Designing a nanobody against bacterial tRNA pseudouridine synthase A

The target is bacterial tRNA pseudouridine synthase A: MRFLISITYDGTNFKGFQKQVKLRTIQGEIEKVLKRINNNQEVDLIASGRTDALVHAKEQKAHFDLTIKIKTYKLKQALNSYLPKDIYVNKVCEVSNNFHARYNVKEKTYEYVINMGEYNPLERNYIYQYNKLLNIKKIKKALKYLIGEHDFKAFVSADEKRNNYVRIINKVKIKKCKNKLMITFTGNGFLKHMIRNIIGVIILISEGKKETSYMNEILNNQNKNHFNITAPAGGLYLKKVRYKEEK

Our starting nanobody, numbered sequentially rather than by an antibody scheme, is: QVQLVETGGGLVQTGGSLRLSCKASGRSIIDYTMGWFRQAPGKERDFVAKIYGSNGFTTYADSVKGRFTISRDNASNMVYLLMNNLKPEDTAVYYCAAKLDVYYEDDPDDEDLYWGQGTQVTVSS

This is the structural model for those sequences.
């Protein structure tokens, strides 16, 4: 019986989503609990995508298979009863055995949050403490270059190897609330460090150190060593995952 | 505020062709992803095609690939849908749509998704 879960987590005390030997990870903690629920039989958790160390999620999606019979509301209660306080299951659905949490993704939305105001140590793990004003007009101009289908190799972590760096960004939204700037990116998928490197570039552009067209120069050169700053992981949230059946 | 007006619908026989036009006013479409959707009687509005503003990349619904072509003319602020080899199942009201590529909530000039009034396409046997 296959289940799909929606998960919120605070990434601060994790070495990322993907299970690693002797490291505390989101996948590792959830699989321990699932094994307990599933009569001590191993359960593989398959997420819509991995998140790096310190990155948060408002809505990560993952599927798994259980050999026991259990109602979804009881499964949600059991999961949340055993999970540590920095992970919470928001929703549990039964899905077809043909459903795949990663391969069936239509769209993902990430949000990056920046504090433009005075430094706040209480937020340091959740909001990028930039602590200076940003030039939103320049940021809008720079971000326009990223819309549509592009080879994003230049924005990928130097240690990331892939067969295909082509991704689609469908929309960017900018919201300002008091001294906080929230930038959401919606697309078909995002590469390792891609959004954090994009944020680093828009910081340089906002400061006047580069022209807005610099964003396009990076795209066209496809050279991984163009950027000097990767924005902090703690400002990044996986906000939403949408599947084909969700119009 | 962006306003969209569709023209070019009509009655056509199976295997025929039509070209739909969408004139945008109020703002340049260069900052918008433009699209065509259709709604058959008693059905939900379905995606047909879209064209991104930044680099002109296009995507299509599987049911129209190879038959339909979306294009844009930024100078005239127009979007087109060339429909070839039409089939009775293509019968619908066709809507032009505009979605702002980069949206800032506090910019009063930034406007979200808009629809036109629609134009009827009828494909006879």
């Amino acid at each position: 019986m296959r289940f799909l879960i929606s998960i919120t987590y605070d990434g601060t005390n994790f070495k990322g989503f993907q299970k690693q030997v002797k490291l505390r990870t989101i996948q590792g903690e959830i699989e321990k609990v699932l094994k307990r629920i599933n009569n001590n039989q191993e359960v593989d958790l398959i997420a819509s995508g991995r998140t790096d160390a310190l990155v948060h999620a408002k809505e990560q999606k993952a599927h798994f298979d259980l050999t026991i019979k259990i109602k979804t509301y009881k499964l949600k209660q059991a999961l949340n009863s055993y999970l540590p306080k920095d992970i919470y299951v928001n929703k549990v659905c039964e899905v077809s055995n043909n459903f795949h949490a990663r391969y069936n993704v239509k769209e993902k939305t990430y949000e990056y949050v920046i504090n433009m105001g005075e430094y706040n140590p209480l937020e340091r793990n959740y909001i990028y403490q930039y602590n200076k004003l940003l030039n939103i007009k320049k940021i809008k101009k720079a971000l326009k270059y990223l819309i549509g289908e592009h080879d994003f190799k230049a924005f990928v972590s130097a240690d990331e190897k892939r067969n295909n760096y082509v991704r689609i960004i469908n929309k960017v939204k900018i919201k300002k609330c008091k001294n906080k700037l929230m930038i959401t990116f919606t697309g078909n998928g995002f590469l390792k460090h891609m959004i954090r490197n994009i944020i680093g570039v828009i910081i340089l552009i906002s400061e006047g150190k580069k022209e807005t067209s610099y964003m396009n120069e990076i795209l066209n050169n496809q050279n991984k060593n163009h950027f000097n700053i990767t924005a902090p992981a703690g400002g990044l949230y996986l906000k939403k995952v949408r599947y084909k059946e969700e119009k | 505020q962006v306003q969209l007006v569709e023209t070019g619908g009509g009655l056509v026989q199976t295997g025929g062709s039509l070209r739909l036009s969408c004139k945008a006013s109020g703002r340049s479409i260069i900052d918008y992803t433009m699209g065509w959707f259709r709604q058959a009687p008693g059905k939900e509005r379905d995606f047909v095609a879209k064209i991104y503003g930044s680099n002109g990349f296009t995507t299509y619904a599987d049911s129209v690939k190879g038959r339909f072509t979306i294009s844009r003319d930024n100078a005239s602020n127009m979007v087109y849908l060339l429909m070839n080899n039409l089939k009775p199942e293509d019968t619908a009201v066709y809507y032009c749509a505009a979605k702002l590529d980069v949206y800032y909530e506090d910019d009063p000039d930034d406007e979200d998704l808009y629809w036109g009034q629609g134009t009827q396409v009828t494909v006879s046997s």

Every structure we discuss is predicted and every outcome comes from a computed score, with nothing measured in the lab.

1. We begin with D101K and D107Q in the binder's CDR3, which together are predicted to impair binding severely. Asp101 lies against target Ile147 and shares a backbone hydrogen bond with target Val172, while Asp107 forms a salt bridge with target Lys140. The variant cannot be placed reliably. Losing two acids and adding a lysine near target lysines is plausibly unfavorable, and the starting design remains the incumbent.

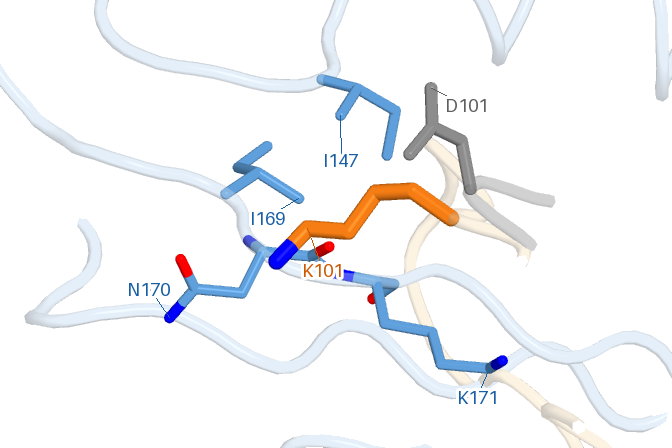
D101K overlaid on the earlier pose, with the old side chain gray, the new one orange, and target Ile147, Ile169, Asn170 and Lys171 blue. Each close-up shows one of several predicted models, with close polar atoms joined by dashes; the text goes by what most predictions agree on, which may be fewer bonds.

2. Next is Y104P in CDR3, far inferior by the score. Tyr104 rests against target Ile136, Lys140 and Ile174, and with proline no dependable pose emerges. Proline removes the aromatic ring and may also distort the neighboring backbone, which pairs with a target strand.

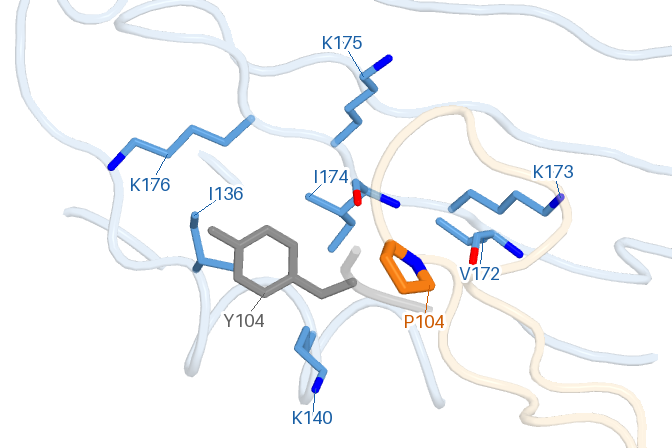
Y104P overlaid on the earlier pose, near target Ile136, Lys140 and Ile174.

3. In CDR1, D31F is predicted to impair binding greatly. Asp31 touches Lys144 on a target helix and forms a salt bridge with it. Phenylalanine cannot supply that charge pairing, a likely reason why the variant's placement becomes uncertain.

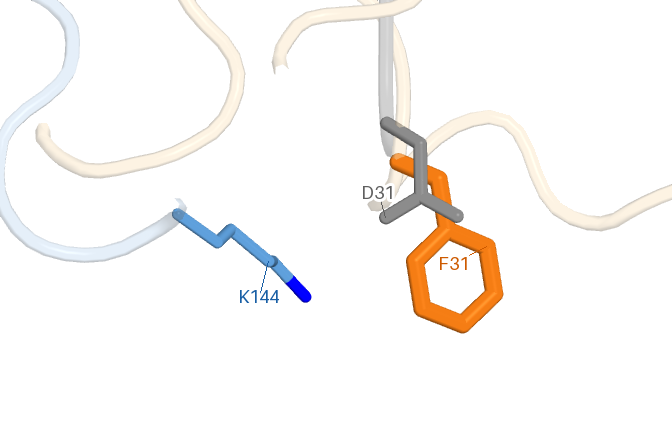
D31F beside target Lys144.

4. Back in CDR3, K99D is predicted to improve binding. Lys99 sits against target Lys171, putting like charges together, whereas Asp99 makes a salt bridge to it. Binder Asp112 also gains a bridge to target Lys173. We seem to have turned repulsion into attraction, and this design becomes the incumbent.

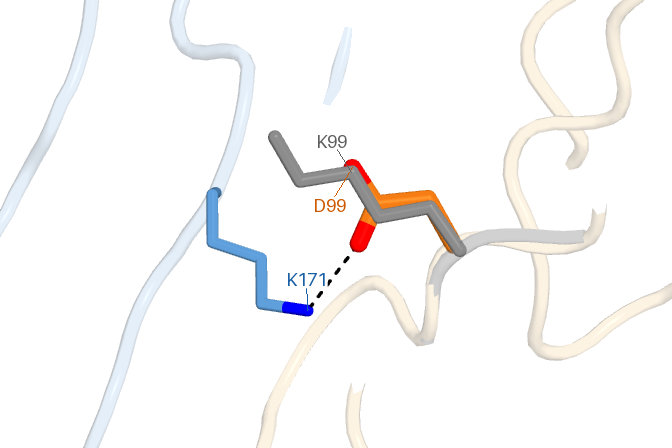
K99D beside target Lys171.

5. This trial pairs D31Y with Y52R in CDR2 and is far inferior by the score. Asp31 pairs with target Lys144, while Tyr52 touches target Gly148 and hydrogen-bonds to Asn170. The variant has no trustworthy pose. The missing acid may again matter, though we cannot separate its effect from the arginine's.

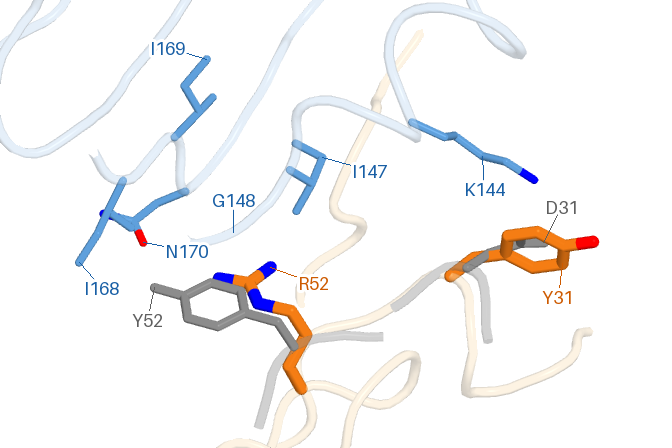
Y52R and D31Y with target Lys144, Gly148 and Asn170.

6. The single CDR3 swap L100N is predicted to impair binding. Both residues hydrogen-bond to target Lys171 through their backbone, so the local contact does not explain the result. Elsewhere, binder Tyr104 loses its packing against target Lys140, which may reflect a shift in the loop.

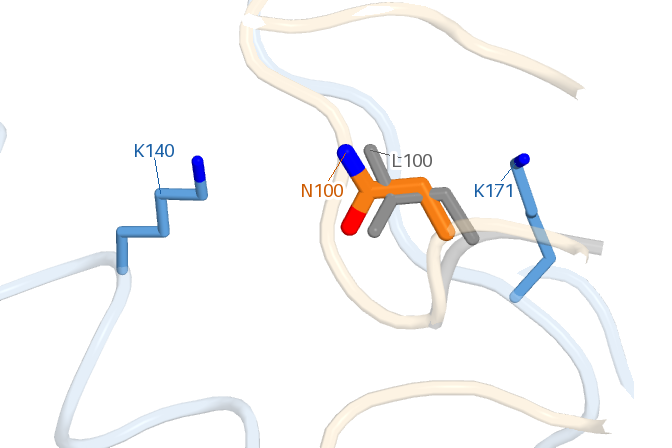
L100N near target Lys140 and Lys171.

7. Taken together, F57E, D99E, D101V and E105L are far inferior by the score. In the incumbent, these positions contact target Glu149, Lys171, Ile147 and Lys175, respectively. The variant cannot be positioned with confidence. An acid facing Glu149 and two fewer acids in CDR3 are both plausible costs.

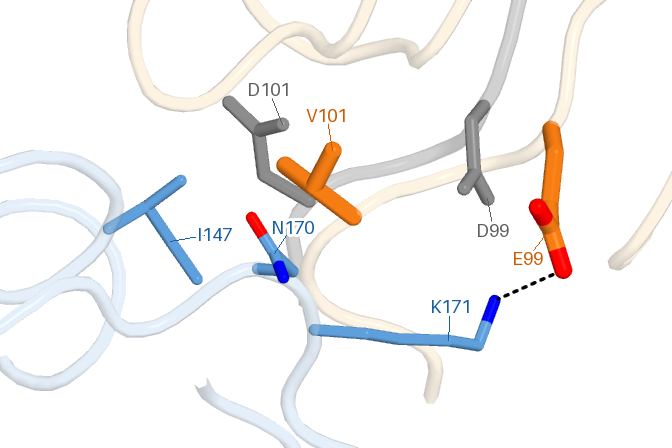
D101V and D99E near target Ile147, Asn170 and Lys171.

8. Now take Y52F, L100N, D101E and P108E, a set predicted to improve binding. Phe52 gives up the hydrogen bond to target Asn170 but packs more broadly, against Ile147, Gly148, Ile168 and Asn170. The longer Glu101 keeps the aspartate's contacts and reaches target Lys144 for a salt bridge. Asn100 retains the backbone bond, and position 108 has no stable contact before or after. Binder Asp31 and Tyr103 lose some packing, and Asn55 loses a hydrogen bond. The gains at 52 and 101 may outweigh those losses, but neither is isolated. All four swaps enter the incumbent.

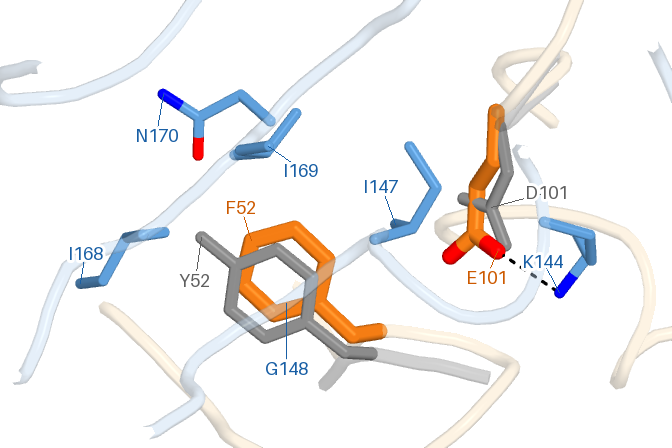
Y52F and D101E with target Lys144, Ile147, Gly148, Ile168 and Asn170.

9. With N55Q and V102E, the design is far inferior by the score. Asn55 only grazes the target at this stage, but Val102 nestles among target Lys140, Leu143, Lys144, Ile147 and Val172. No reliable pose remains, probably because burying a carboxylate among those hydrocarbon groups is costly, even with lysines nearby.

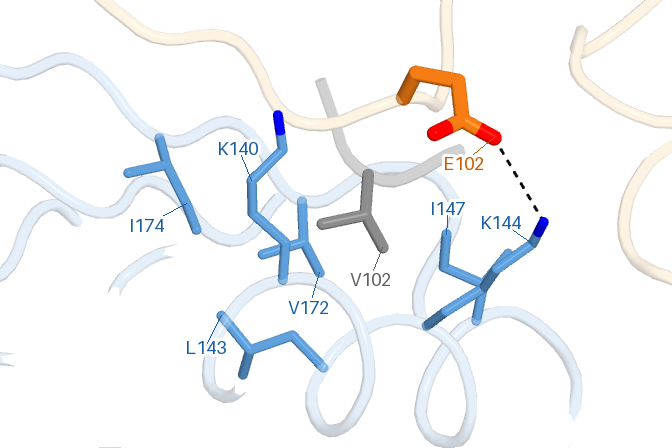
V102E among target Lys140, Leu143, Lys144, Ile147, Val172 and Ile174.

10. The combination of I30S, D99E, N100L and L113Y is predicted to impair binding. Ser30 and Leu100 preserve backbone bonds to target Lys144 and Lys171, Glu99 still bridges to Lys171, and position 113 remains without a lasting contact. Binder Asp112 loses its backbone bond to Lys171, although it gains packing, as do Asp31 and Tyr103. These mixed changes offer no clear explanation.

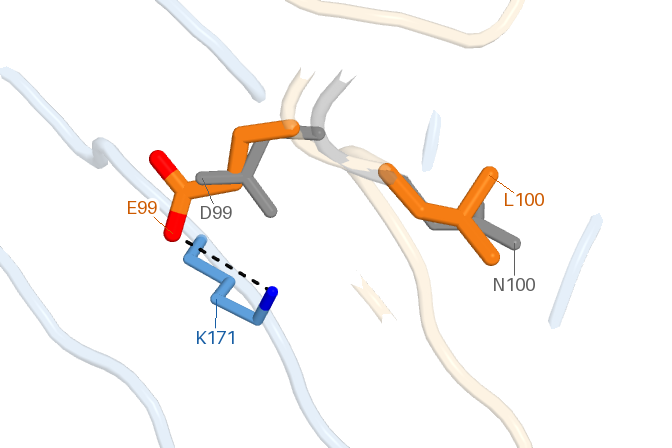
D99E and N100L beside target Lys171.

11. Two CDR2 swaps, S54G and T58K, are superior by the score. Gly54 gives up the serine's hydrogen bond to the backbone of target Ile147, and neither residue at 58 steadily engages the target. Elsewhere, binder Asp31 gains a salt bridge to target Lys144 and Asn55 recovers its bond to the backbone of target Glu149, while Glu101 loses packing against Lys144. The benefit may be indirect, through a resettling of the loops. Both swaps are carried forward.

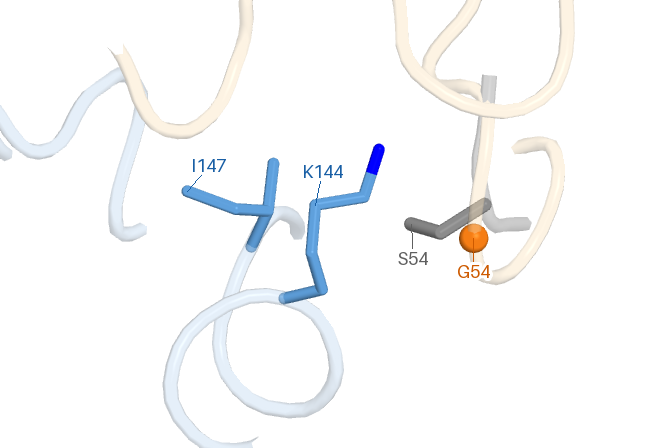
S54G near target Lys144 and Ile147.

12. Together, Y32F, E101F, Y104N and D112Y are predicted to impair binding severely. Tyr32 merely brushes the target, but Glu101 bridges to target Lys144, Asp112 bridges to target Lys171 and Lys173, and Tyr104 covers target Ile136 and Ile174. With no credible new pose, we can only infer that removing both acids and that ring costs too much.

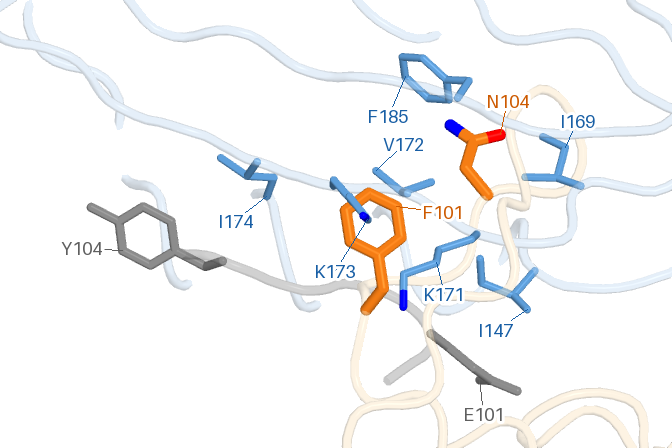
E101F and Y104N overlaid on the earlier pose, near target Ile147, Lys171, Val172 and Ile174.

13. Within CDR3, D99E, N100E, Y103L and E108D come out far inferior by the score. Glu99 keeps the salt bridge, Leu103 keeps the backbone bonds to target Val172 and Ile174 and adds packing against Lys173, and position 108 still has no steady partner. However, binder residues 100 and 112 lose their backbone bonds to target Lys171, Asp107 loses its bridge to target Lys140, and Phe52 loses packing against target Asn170. Another acid may disturb an already acidic loop.

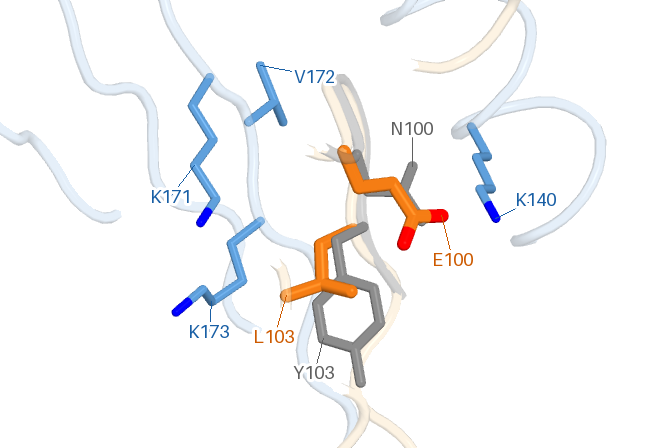
Y103L and N100E with target Lys140, Lys171, Val172 and Lys173.

14. F52D with D99E is predicted to impair binding greatly. Asp52 hydrogen-bonds to target Asn170 but lacks the ring's broad packing. Glu99 still pairs with target Lys171, while binder Lys50 and Asp112 lose hydrogen bonds to target Asn170 and Lys171, respectively. The lost ring is a likely cause, although Glu99 may contribute.

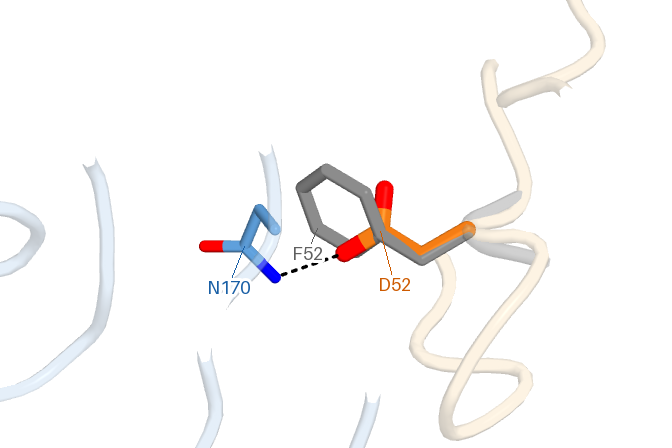
F52D beside target Asn170, with the old binder overlaid on the new pose.

15. D31R and V102Y make a design that is far inferior by the score. Arginine replaces the acid paired with target Lys144, and tyrosine replaces the small valine tucked against target Leu143, Ile147 and Val172. The pose becomes uncertain, with charge repulsion and crowding both reasonable suspects.

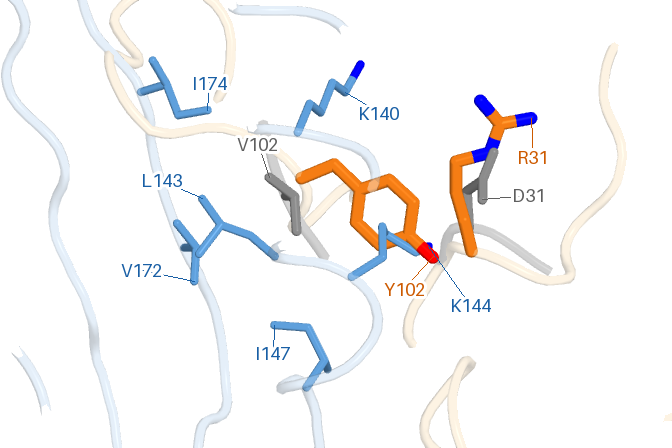
V102Y and D31R overlaid on the earlier pose, near target Leu143, Lys144, Ile147 and Val172.

16. On its own, N55L in CDR2 is predicted to impair binding. Asn55 hydrogen-bonds to the backbone of target Glu149, whereas Leu55 makes no persistent contact. This target loop appears to suit a polar partner here.

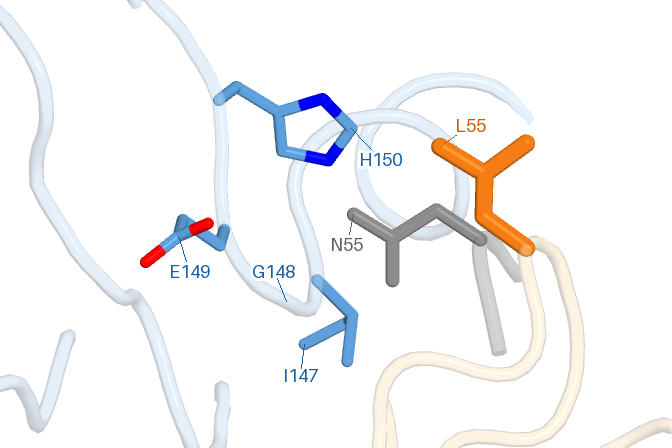
N55L near target Ile147, Gly148, Glu149 and His150.

The best design is the incumbent from trial 11, carrying Y52F, S54G, T58K, K99D, L100N, D101E and P108E. It is far superior to the start by the score, and its interface is predicted with confidence.

Its sequence is: QVQLVETGGGLVQTGGSLRLSCKASGRSIIDYTMGWFRQAPGKERDFVAKIFGGNGFKTYADSVKGRFTISRDNASNMVYLLMNNLKPEDTAVYYCAADNEVYYEDDEDDEDLYWGQGTQVTVSS

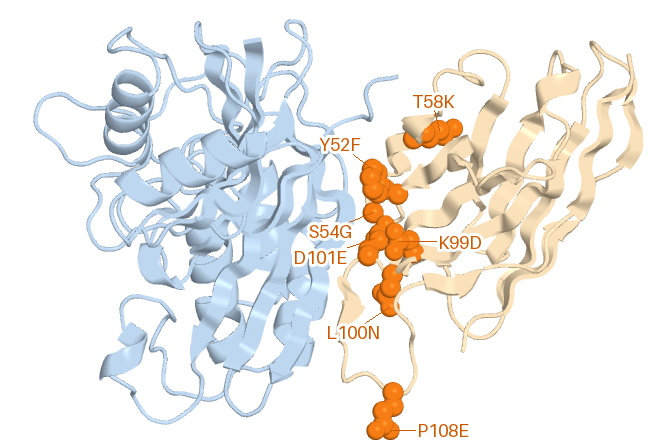
The final complex, with the target pale blue, the binder pale orange, and side chains that differ from the start as orange spheres.

So what does this target want? The predictions favor acids facing its lysines: binder Asp31 and Glu101 at Lys144, Asp107 at Lys140, Asp99 at Lys171, and Asp112 at Lys171 and Lys173. Of the retained swaps, only K99D shows a predicted benefit by itself.

They also favor a CDR3 whose backbone at 101, 103 and 105 pairs with the target strand at Val172 and Ile174. Beside that pairing, a small hydrophobic Val102 and an aromatic Tyr104 pack between the target's strand and helix. In CDR2, the rings of Phe52 and Phe57 cover the area around target Ile168, while polar Asn55 bonds to the target backbone.

The predictions argue against proline at 104, leucine at 55 and losing the acid at 31. Charge or bulk at 102, charge at 52, glutamate at 99 and removal of the contacting CDR3 acids also fare poorly, though always alongside other swaps. And a retained swap need not be a helpful one: L100N is in the best design, yet alone it is predicted to impair binding.